# Reshaping a nanobody against a HigA family antidote protein

The target is a HigA family addiction module antidote protein from unclassified Candidatus Rokubacteria.

Target sequence: MKPRHPIHPGEILLEEFLRPAGLHQRQLAAKLGWTAAKLNELVKGKRGVTADSALDLAKALGTSPELWMNLQMMWDLRRAEIRRKAS

Starting nanobody (VHH): QVQLQESGGGLVQAGGSLRLSCAASGSILNINVMGWYRQAPGKLRELVAAIYHIGPPKYADSVKGRFTISRDNAKNTVYLQMNSLKAEDTAVYYCNARQLSYRGRYDYWGQGTQVTVSS

Predicted starting complex, target first:
Amino acid sequence: MKPRHPIHPGEILLEEFLRPAGLHQRQLAAKLGWTAAKLNELVKGKRGVTADSALDLAKALGTSPELWMNLQMMWDLRRAEIRRKAS
Amino acid sequence: QVQLQESGGGLVQAGGSLRLSCAASGSILNINVMGWYRQAPGKLRELVAAIYHIGPPKYADSVKGRFTISRDNAKNTVYLQMNSLKAEDTAVYYCNARQLSYRGRYDYWGQGTQVTVSS
């Protein structure tokens, strides 16, 4: 059964890593080797996760890289389904 | 599926110490936070301490300076060292783990371990 509300990878990053740990975006961006803008765009759902970014996130956060890629895949699929229904 | 097994509870005199353990097993990939909650009779379950992969651990105000959470990643086990115990610490203590997947967030709970602090 497909989730009713797919979760953008940026939401997982914000809600499950940044907020609970009190970690400022600037600190995480530095750890990732990313610009603050790249990280902010991901957190706001304006940027997706590429394979390179998934590897960076996995190393920094202690997750599998597949977590991030699969979140992105499900997000993209669900958004495409919604667009096709609306058109 | 994640299984959580608590141990280390018991009866202790006020001012004493106990160490709780919680071992995680099963499909443990992408557990991003583990922690301890407690529930006394007639009260709501409350957060005691949580430990994250990154960032400092968090503690309830009532236990700061007395309790310490720690983790052994090789054993997938978290510990709660409880010092300077008070009667108000008497409760059932539950281990919690949050697992992330592409399908969402899943919380798992242990069966609980009783801590009783006598005055």
């Amino acid at each position: 059964m497909k989730p009713r509300h797919p979760i953008h990878p940026g939401e997982i990053l914000l809600e499950e890593f940044l907020r609970p740990a009190g970690l400022h975006q600037r600190q995480l961006a530095a750890k990732l080797g990313w610009t603050a803008a790249k990280l902010n765009e991901l957190v706001k759902g304006k940027r997706g996760v590429t394979a390179d970014s998934a590897l960076d996130l996995a190393k920094a956060l202690g997750t599998s890289p597949e977590l991030w890629m699969n979140l992105q895949m499900m997000w993209d699929l669900r958004r495409a389904e919604i667009r096709r229904k609306a058109s | 599926q994640v299984q959580l097994q608590e141990s280390g509870g018991g009866l202790v005199q006020a001012g004493g110490s106990l160490r709780l353990s919680c071992a995680a097993s099963g499909s443990i990939l992408n557990i991003n936070v583990m922690g301890w909650y407690r529930q006394a009779p007639g009260k709501l379950r409350e957060l005691v301490a949580a430990i994250y992969h990154i960032g400092p651990p968090k503690y309830a105000d009532s236990v700061k300076g007395r309790f310490t959470i720690s983790r052994d990643n090789a054993k997938n086990t978290v510990y709660l060292q409880m010092n300077s115990l008070k009667a108000e610490d008497t409760a059932v203590y539950y281990c919690n783990a949050r697992q992330l997947s592409y399908r969402g967030r899943y919380d798992y709970w242990g069966q609980g371990t009783q801590v009783t602090v006598s005055s």

The site is largely helical. Binder loop CDR1 meets target Glu16, Phe17, Ser64 and Leu67, while CDR2 lies against target Pro20, Leu23, Lys31, Leu61 and Gly62. CDR3 stretches from target Glu16 across to Asn70, Leu71 and Met74.

Numbering is sequential along each chain and follows no antibody scheme. Each round changes the baseline, the best design so far, and is compared with it. All structures and outcomes here are computed predictions about the interface, not measurements.

## Round 1

The first changes are G55R + Y102S + R105N. Binder Gly55 grazes target Ala21, binder Tyr102 covers target Asn70, Leu71 and Met74, and binder Arg105 forms a salt bridge with target Glu16.

The variant ranks lower. Arg55 hydrogen-bonds to the target's Ala21 backbone, but Ser102 loses Met74, Asn105 trades the salt bridge for a hydrogen bond, and CDR2 loses packing elsewhere. Any of these losses could contribute.

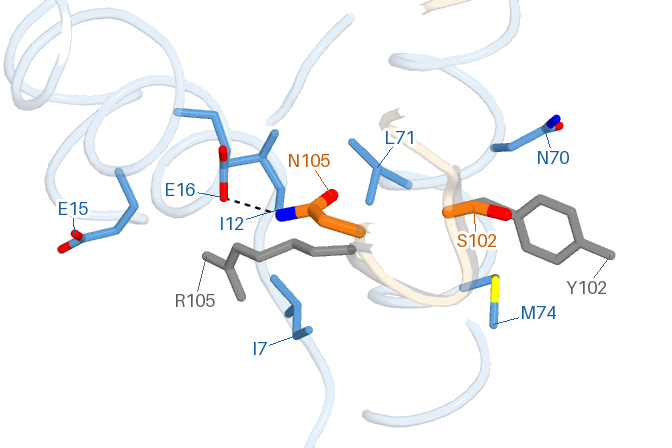
Y102S + R105N, with old side chains in gray, new ones in orange and target residues, including Glu16, Asn70, Leu71 and Met74, in blue. Each close-up shows one of several predicted models, with close polar atoms joined by dashes; the text counts only contacts that most of the models share.

## Round 2

L100V shortens a CDR3 side chain that rests against target Glu16, Phe17 and Leu67.

This change is expected to help and enters the baseline. Valine keeps the same neighbors, so the smaller hydrophobic group may simply fit more comfortably. Elsewhere, binder Tyr52 gains a hydrogen bond to the target's Pro20 backbone, while binder Arg98 loses its salt bridge with target Glu16.

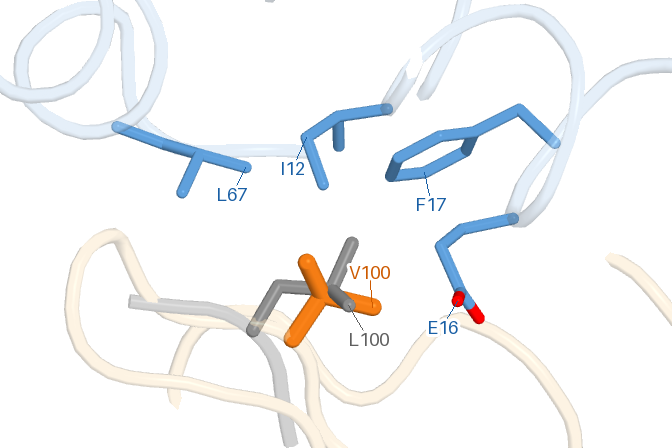
L100V beside target Ile12, Glu16, Phe17 and Leu67.

## Round 3

Next comes Y52T + G104M. In CDR2, Tyr52 lies against target Pro20 and Ala21 and bonds to the Pro20 backbone. Gly104 in CDR3 has no steady partner.

The pair ranks lower. Thr52 still touches both target residues but lacks the hydrogen bond, and Met104 makes no lasting contact. Losing the ring, the bond or glycine's flexibility could be responsible.

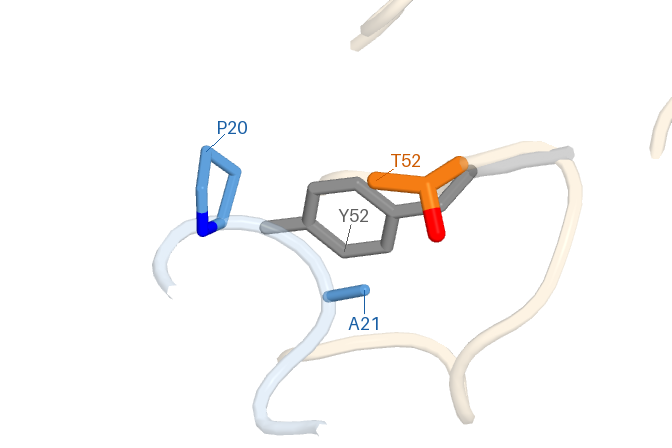
Y52T beside target Pro20 and Ala21.

## Round 4

N32D + I54L + R103L alters all three loops. Binder Asn32 bonds to the target's Glu16 backbone and touches Phe17. Binder Ile54 meets target Leu23 and Lys31, while binder Arg103 has no steady contact.

The result ranks far lower. Leu54 keeps the same partners and Leu103 gains none. Asp32 still touches Phe17 but puts a negative charge near target Glu16, making repulsion a plausible, though unisolated, cause.

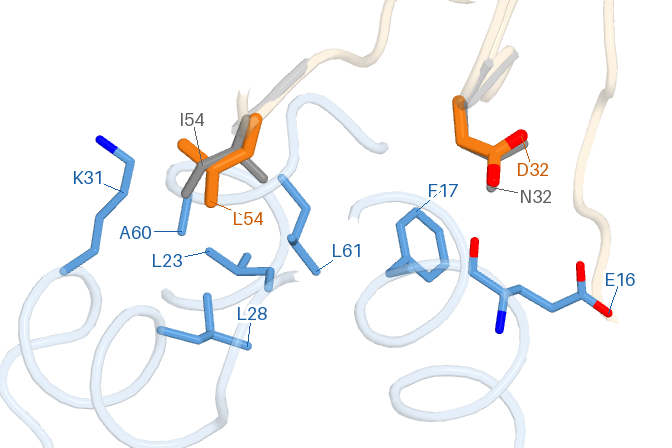
N32D + I54L with target residues including Glu16, Phe17, Leu23 and Lys31.

## Round 5

V100F puts an aromatic ring where binder Val100 meets target Glu16, Phe17 and Leu67.

It is expected to hurt badly. Phe100 contacts target Ile12 and Glu16, leaving Phe17 and Leu67. Given that valine also outranks leucine, room here seems limited.

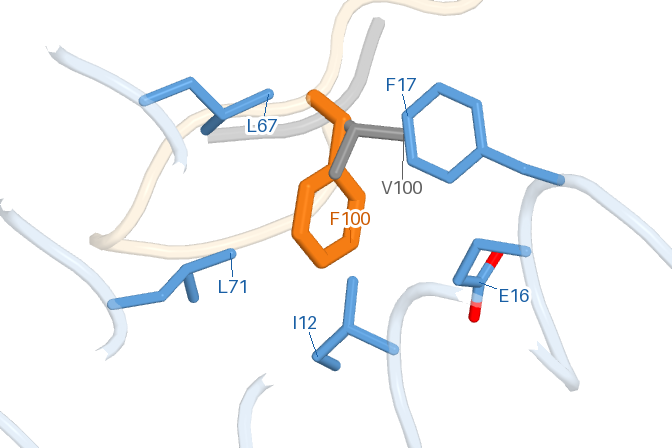
V100F among target Ile12, Glu16, Phe17, Leu67 and Leu71.

## Round 6

This round tries L29M + N30D + G104P. In CDR1, Leu29 touches target Ser64, while Asn30 hydrogen-bonds to that serine's backbone and side chain and contacts target Thr63 and Leu67. Binder Gly104 has no regular partner.

Together they rank far lower. Met29 keeps its contact, Asp30 loses only Thr63, and Pro104 stays unengaged, so the contacts explain little. Proline might strain CDR3 by restricting its backbone.

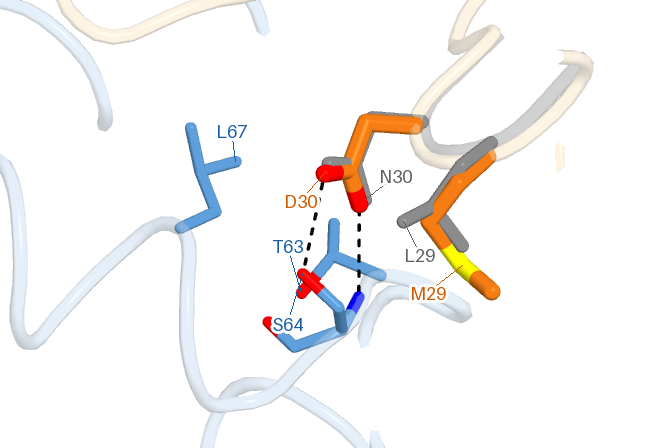
L29M + N30D beside target Thr63, Ser64 and Leu67.

## Round 7

S101Y enlarges a CDR3 serine that only brushes target Leu67.

The design ranks lower. Tyrosine makes the same faint contact, so its bulk adds no evident packing. The contacts do not reveal why it costs anything.

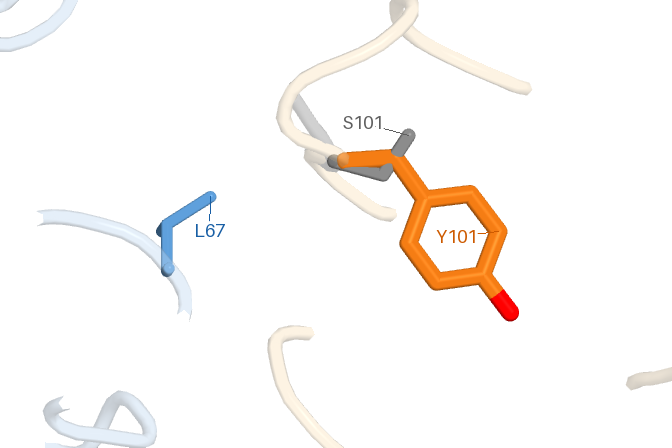
S101Y near target Leu67.

## Round 8

L29W replaces the CDR1 leucine that leans on target Ser64.

Tryptophan is expected to hurt. It holds no steady contact with the target, perhaps because its broad rings cannot settle where leucine sits.

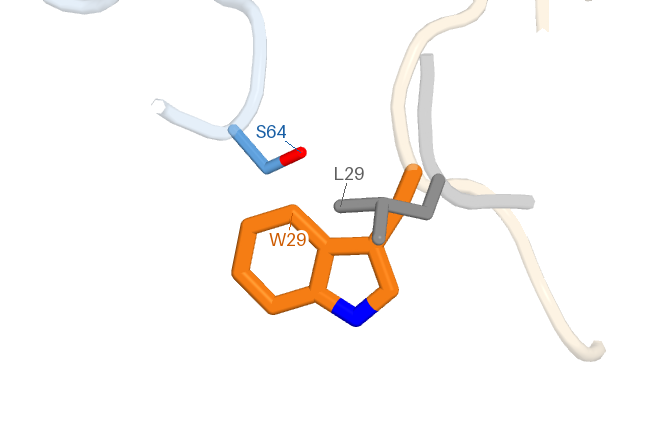
L29W near target Ser64.

## Round 9

Y52V revisits the binder tyrosine that covers target Pro20 and Ala21 and bonds to the Pro20 backbone.

Valine ranks lower. It keeps both neighbors without the hydrogen bond, as threonine does in round 3. Tyrosine therefore offers something useful, but this change cannot separate its ring from its hydroxyl.

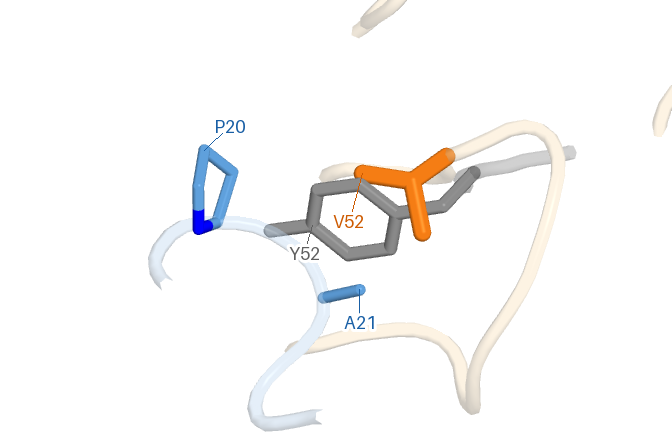
Y52V beside target Pro20 and Ala21.

## Round 10

Y52F + I54L changes two CDR2 residues. Tyr52 contacts target Pro20 and Ala21, with its backbone hydrogen bond, and Ile54 contacts target Leu23 and Lys31.

The pair ranks higher and is carried forward. Both new residues keep their packing partners, although Phe52 cannot make the hydrogen bond. That suggests the ring matters more than the hydroxyl, and aromatic rings often sit well against proline. Neither change can be credited alone.

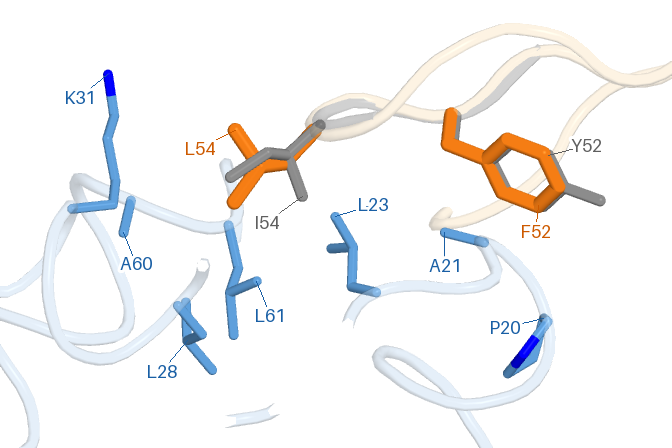
Y52F + I54L with target residues including Pro20, Ala21, Leu23 and Lys31.

## Round 11

The changes are N30D + N32A + H53F. Binder Asn30 bonds to target Ser64 and touches Thr63 and Leu67. Binder Asn32 bonds to the target's Glu16 backbone and touches Phe17. His53 in CDR2 rests on target Leu61 and Gly62.

This combination ranks higher and becomes the baseline. Asp30 retains the Ser64 bonds, Ala32 keeps only Phe17, and Phe53 adds target Ala60. Binder Arg98 regains its salt bridge with target Glu16. Broader nonpolar packing and the restored charge pair may explain the gain, though no change is isolated. N30D, also present in round 6, is evidently tolerable in this company.

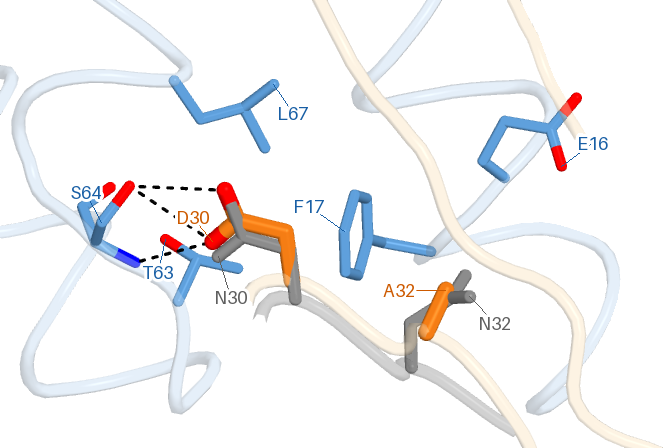
N30D + N32A beside target Glu16, Phe17, Thr63, Ser64 and Leu67.

## Round 12

P56S + V100W follows. Pro56 in CDR2 grazes target Ala21, and binder Val100 now sits against target Ile12 and Glu16.

The variant ranks far lower, and the binder shifts position. Ser56 bonds to the target backbone at Pro20 and Ala21. Trp100 reaches target Ile7, Ile12 and Leu71 and bonds to Glu16. Meanwhile, binder Ala32 loses target Phe17 and the CDR2 rings swap some partners. Tryptophan's bulk may force a poorer overall fit despite the new bonds.

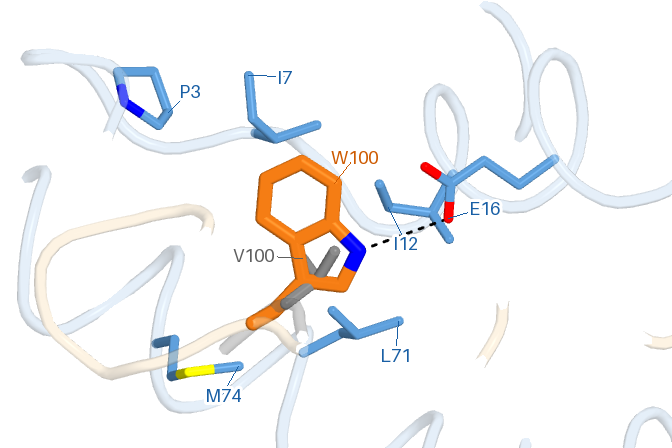
V100W, with the old binder laid onto the new pose, near target Ile7, Ile12, Glu16 and Leu71.

## Round 13

In G55D + P56T + Y102F, binder Gly55 and Pro56 start out brushing target Leu23 and Ala21, respectively. Binder Tyr102 covers target Asn70, Leu71 and Met74.

These changes are expected to hurt. Thr56 and Phe102 preserve their contacts, while Asp55 has no steady partner. Nearby, binder Phe53 trades target Ala60 and Gly62 for Phe17 and Leu23, and binder Leu54 loses Leu23. A disturbed CDR2 is one possible cause.

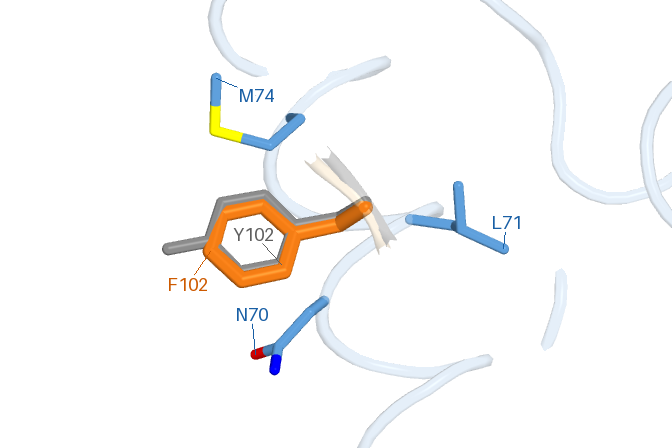
Y102F beside target Asn70, Leu71 and Met74.

## Round 14

L29V + F53Q + V100L alters three binder contacts. Leu29 meets target Ser64, Phe53 meets target Ala60, Leu61 and Gly62, and Val100 meets target Ile12 and Glu16.

The trio ranks lower. Val29 loses steady contact and Gln53 only skims target Leu61 and Gly62. Leu100 touches target Glu16, Phe17 and Leu67. Thinner packing and the reversal of round 2 probably outweigh a new salt bridge from binder Arg105 to target Glu11.

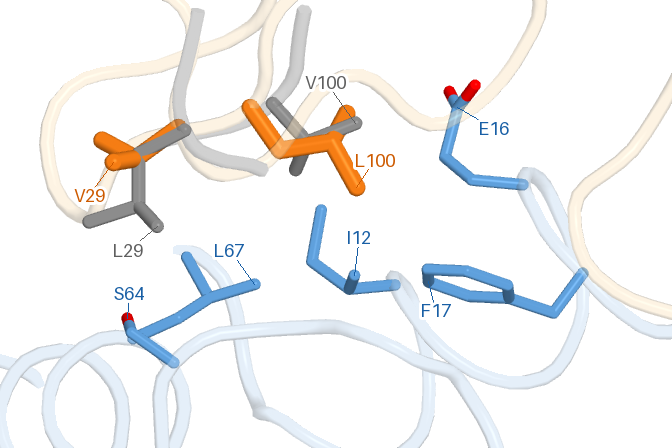
L29V + V100L with target Ile12, Glu16, Phe17, Ser64 and Leu67.

## Round 15

L54N places a polar amide where binder Leu54 lies against target Leu23 and Lys31.

Asparagine ranks lower. It keeps Lys31 and bonds to the target's Ala60 backbone, but loses Leu23. The bond apparently does not repay the lost hydrophobic contact and the cost of taking an amide out of water.

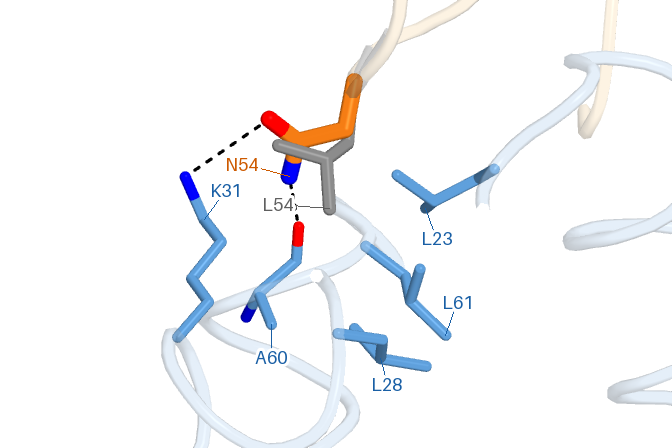
L54N among target Leu23, Leu28, Lys31, Ala60 and Leu61.

## Round 16

G55D now appears alone, at the CDR2 glycine that lightly touches target Leu23.

It is expected to hurt severely. The prediction settles on no reliable placement for the binder, so new contacts cannot be read. Glycine may allow a backbone turn that aspartate disfavors. Why the same change costs less within round 13 is unclear.

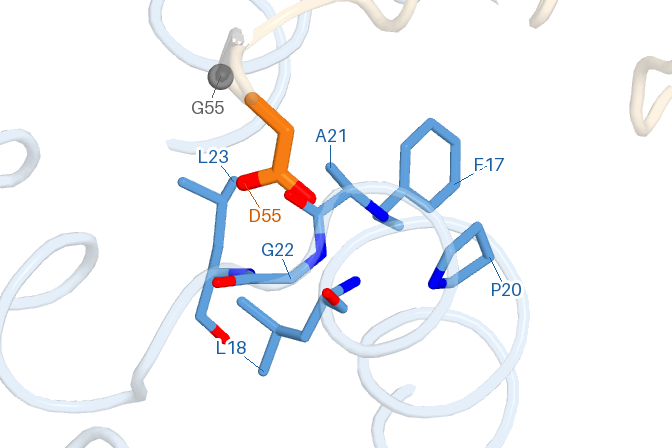
G55D, with the variant laid onto the earlier design's pose, near target Pro20, Ala21, Gly22 and Leu23.

## Round 17

F53L + S101T + Y102I spans CDR2 and CDR3. Binder Phe53 rests on target Ala60, Leu61 and Gly62. Binder Ser101 skims target Leu67 and Leu71, and binder Tyr102 covers target Asn70, Leu71 and Met74.

The design ranks lower. Thr101 and Ile102 keep the same partners, but Leu53 makes only glancing contacts. Binder Val100 gains target Phe17, while binder Arg98 loses its salt bridge. That loss and looser packing at position 53 are plausible causes.

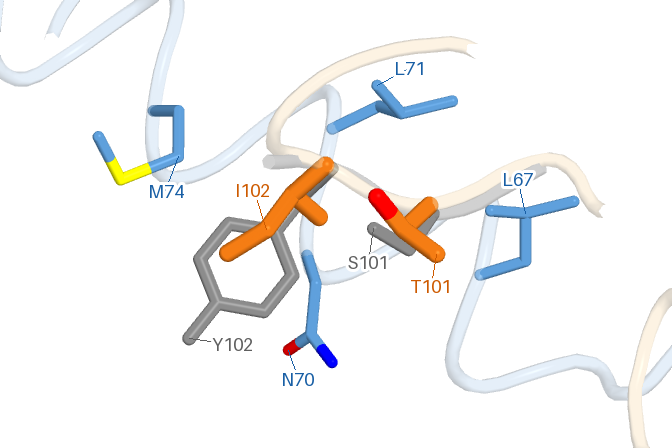
S101T + Y102I beside target Leu67, Asn70, Leu71 and Met74.

## The best design

The round 11 design is the overall best. It carries N30D + N32A + Y52F + H53F + I54L + L100V, ranks far higher than the start and has a confidently predicted interface.

Final sequence: QVQLQESGGGLVQAGGSLRLSCAASGSILDIAVMGWYRQAPGKLRELVAAIFFLGPPKYADSVKGRFTISRDNAKNTVYLQMNSLKAEDTAVYYCNARQVSYRGRYDYWGQGTQVTVSS

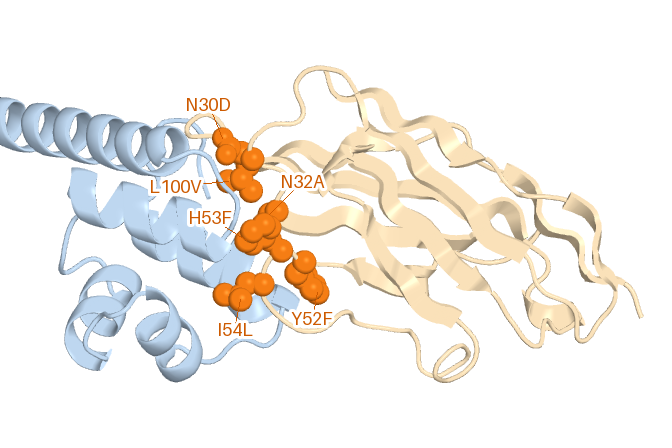
The whole final complex, with the target in pale blue, the binder in pale orange and side chains that differ from the start as orange spheres.

## What this target wants

The predictions favor a nonpolar CDR2 face. That means an aromatic ring at binder position 52 against target Pro20 and Ala21, and an aliphatic side chain at 54 against target Leu23 and Lys31. Phenylalanine also seems suited to position 53, over target Ala60 to Gly62, though it is tested only in combinations. Binder Lys58, never varied, bonds to the target's Pro20 backbone.

In CDR3, they favor compact valine at position 100. The best design also keeps Arg98 and Arg105 paired with target Glu16, and Tyr102 across target Asn70, Leu71 and Met74, although none is tested alone. In CDR1, it has leucine at 29 and a hydrogen-bonding side chain at 30, both against target Ser64, and a small neutral residue at 32 beside target Phe17.

The predictions disfavor bulky rings at binder positions 29, 100 and 101, a polar amide at 54, aspartate in place of Gly55 and, less certainly, negative charge near target Glu16. Here, snug nonpolar packing is generally expected to serve better than a new hydrogen bond gained at its expense.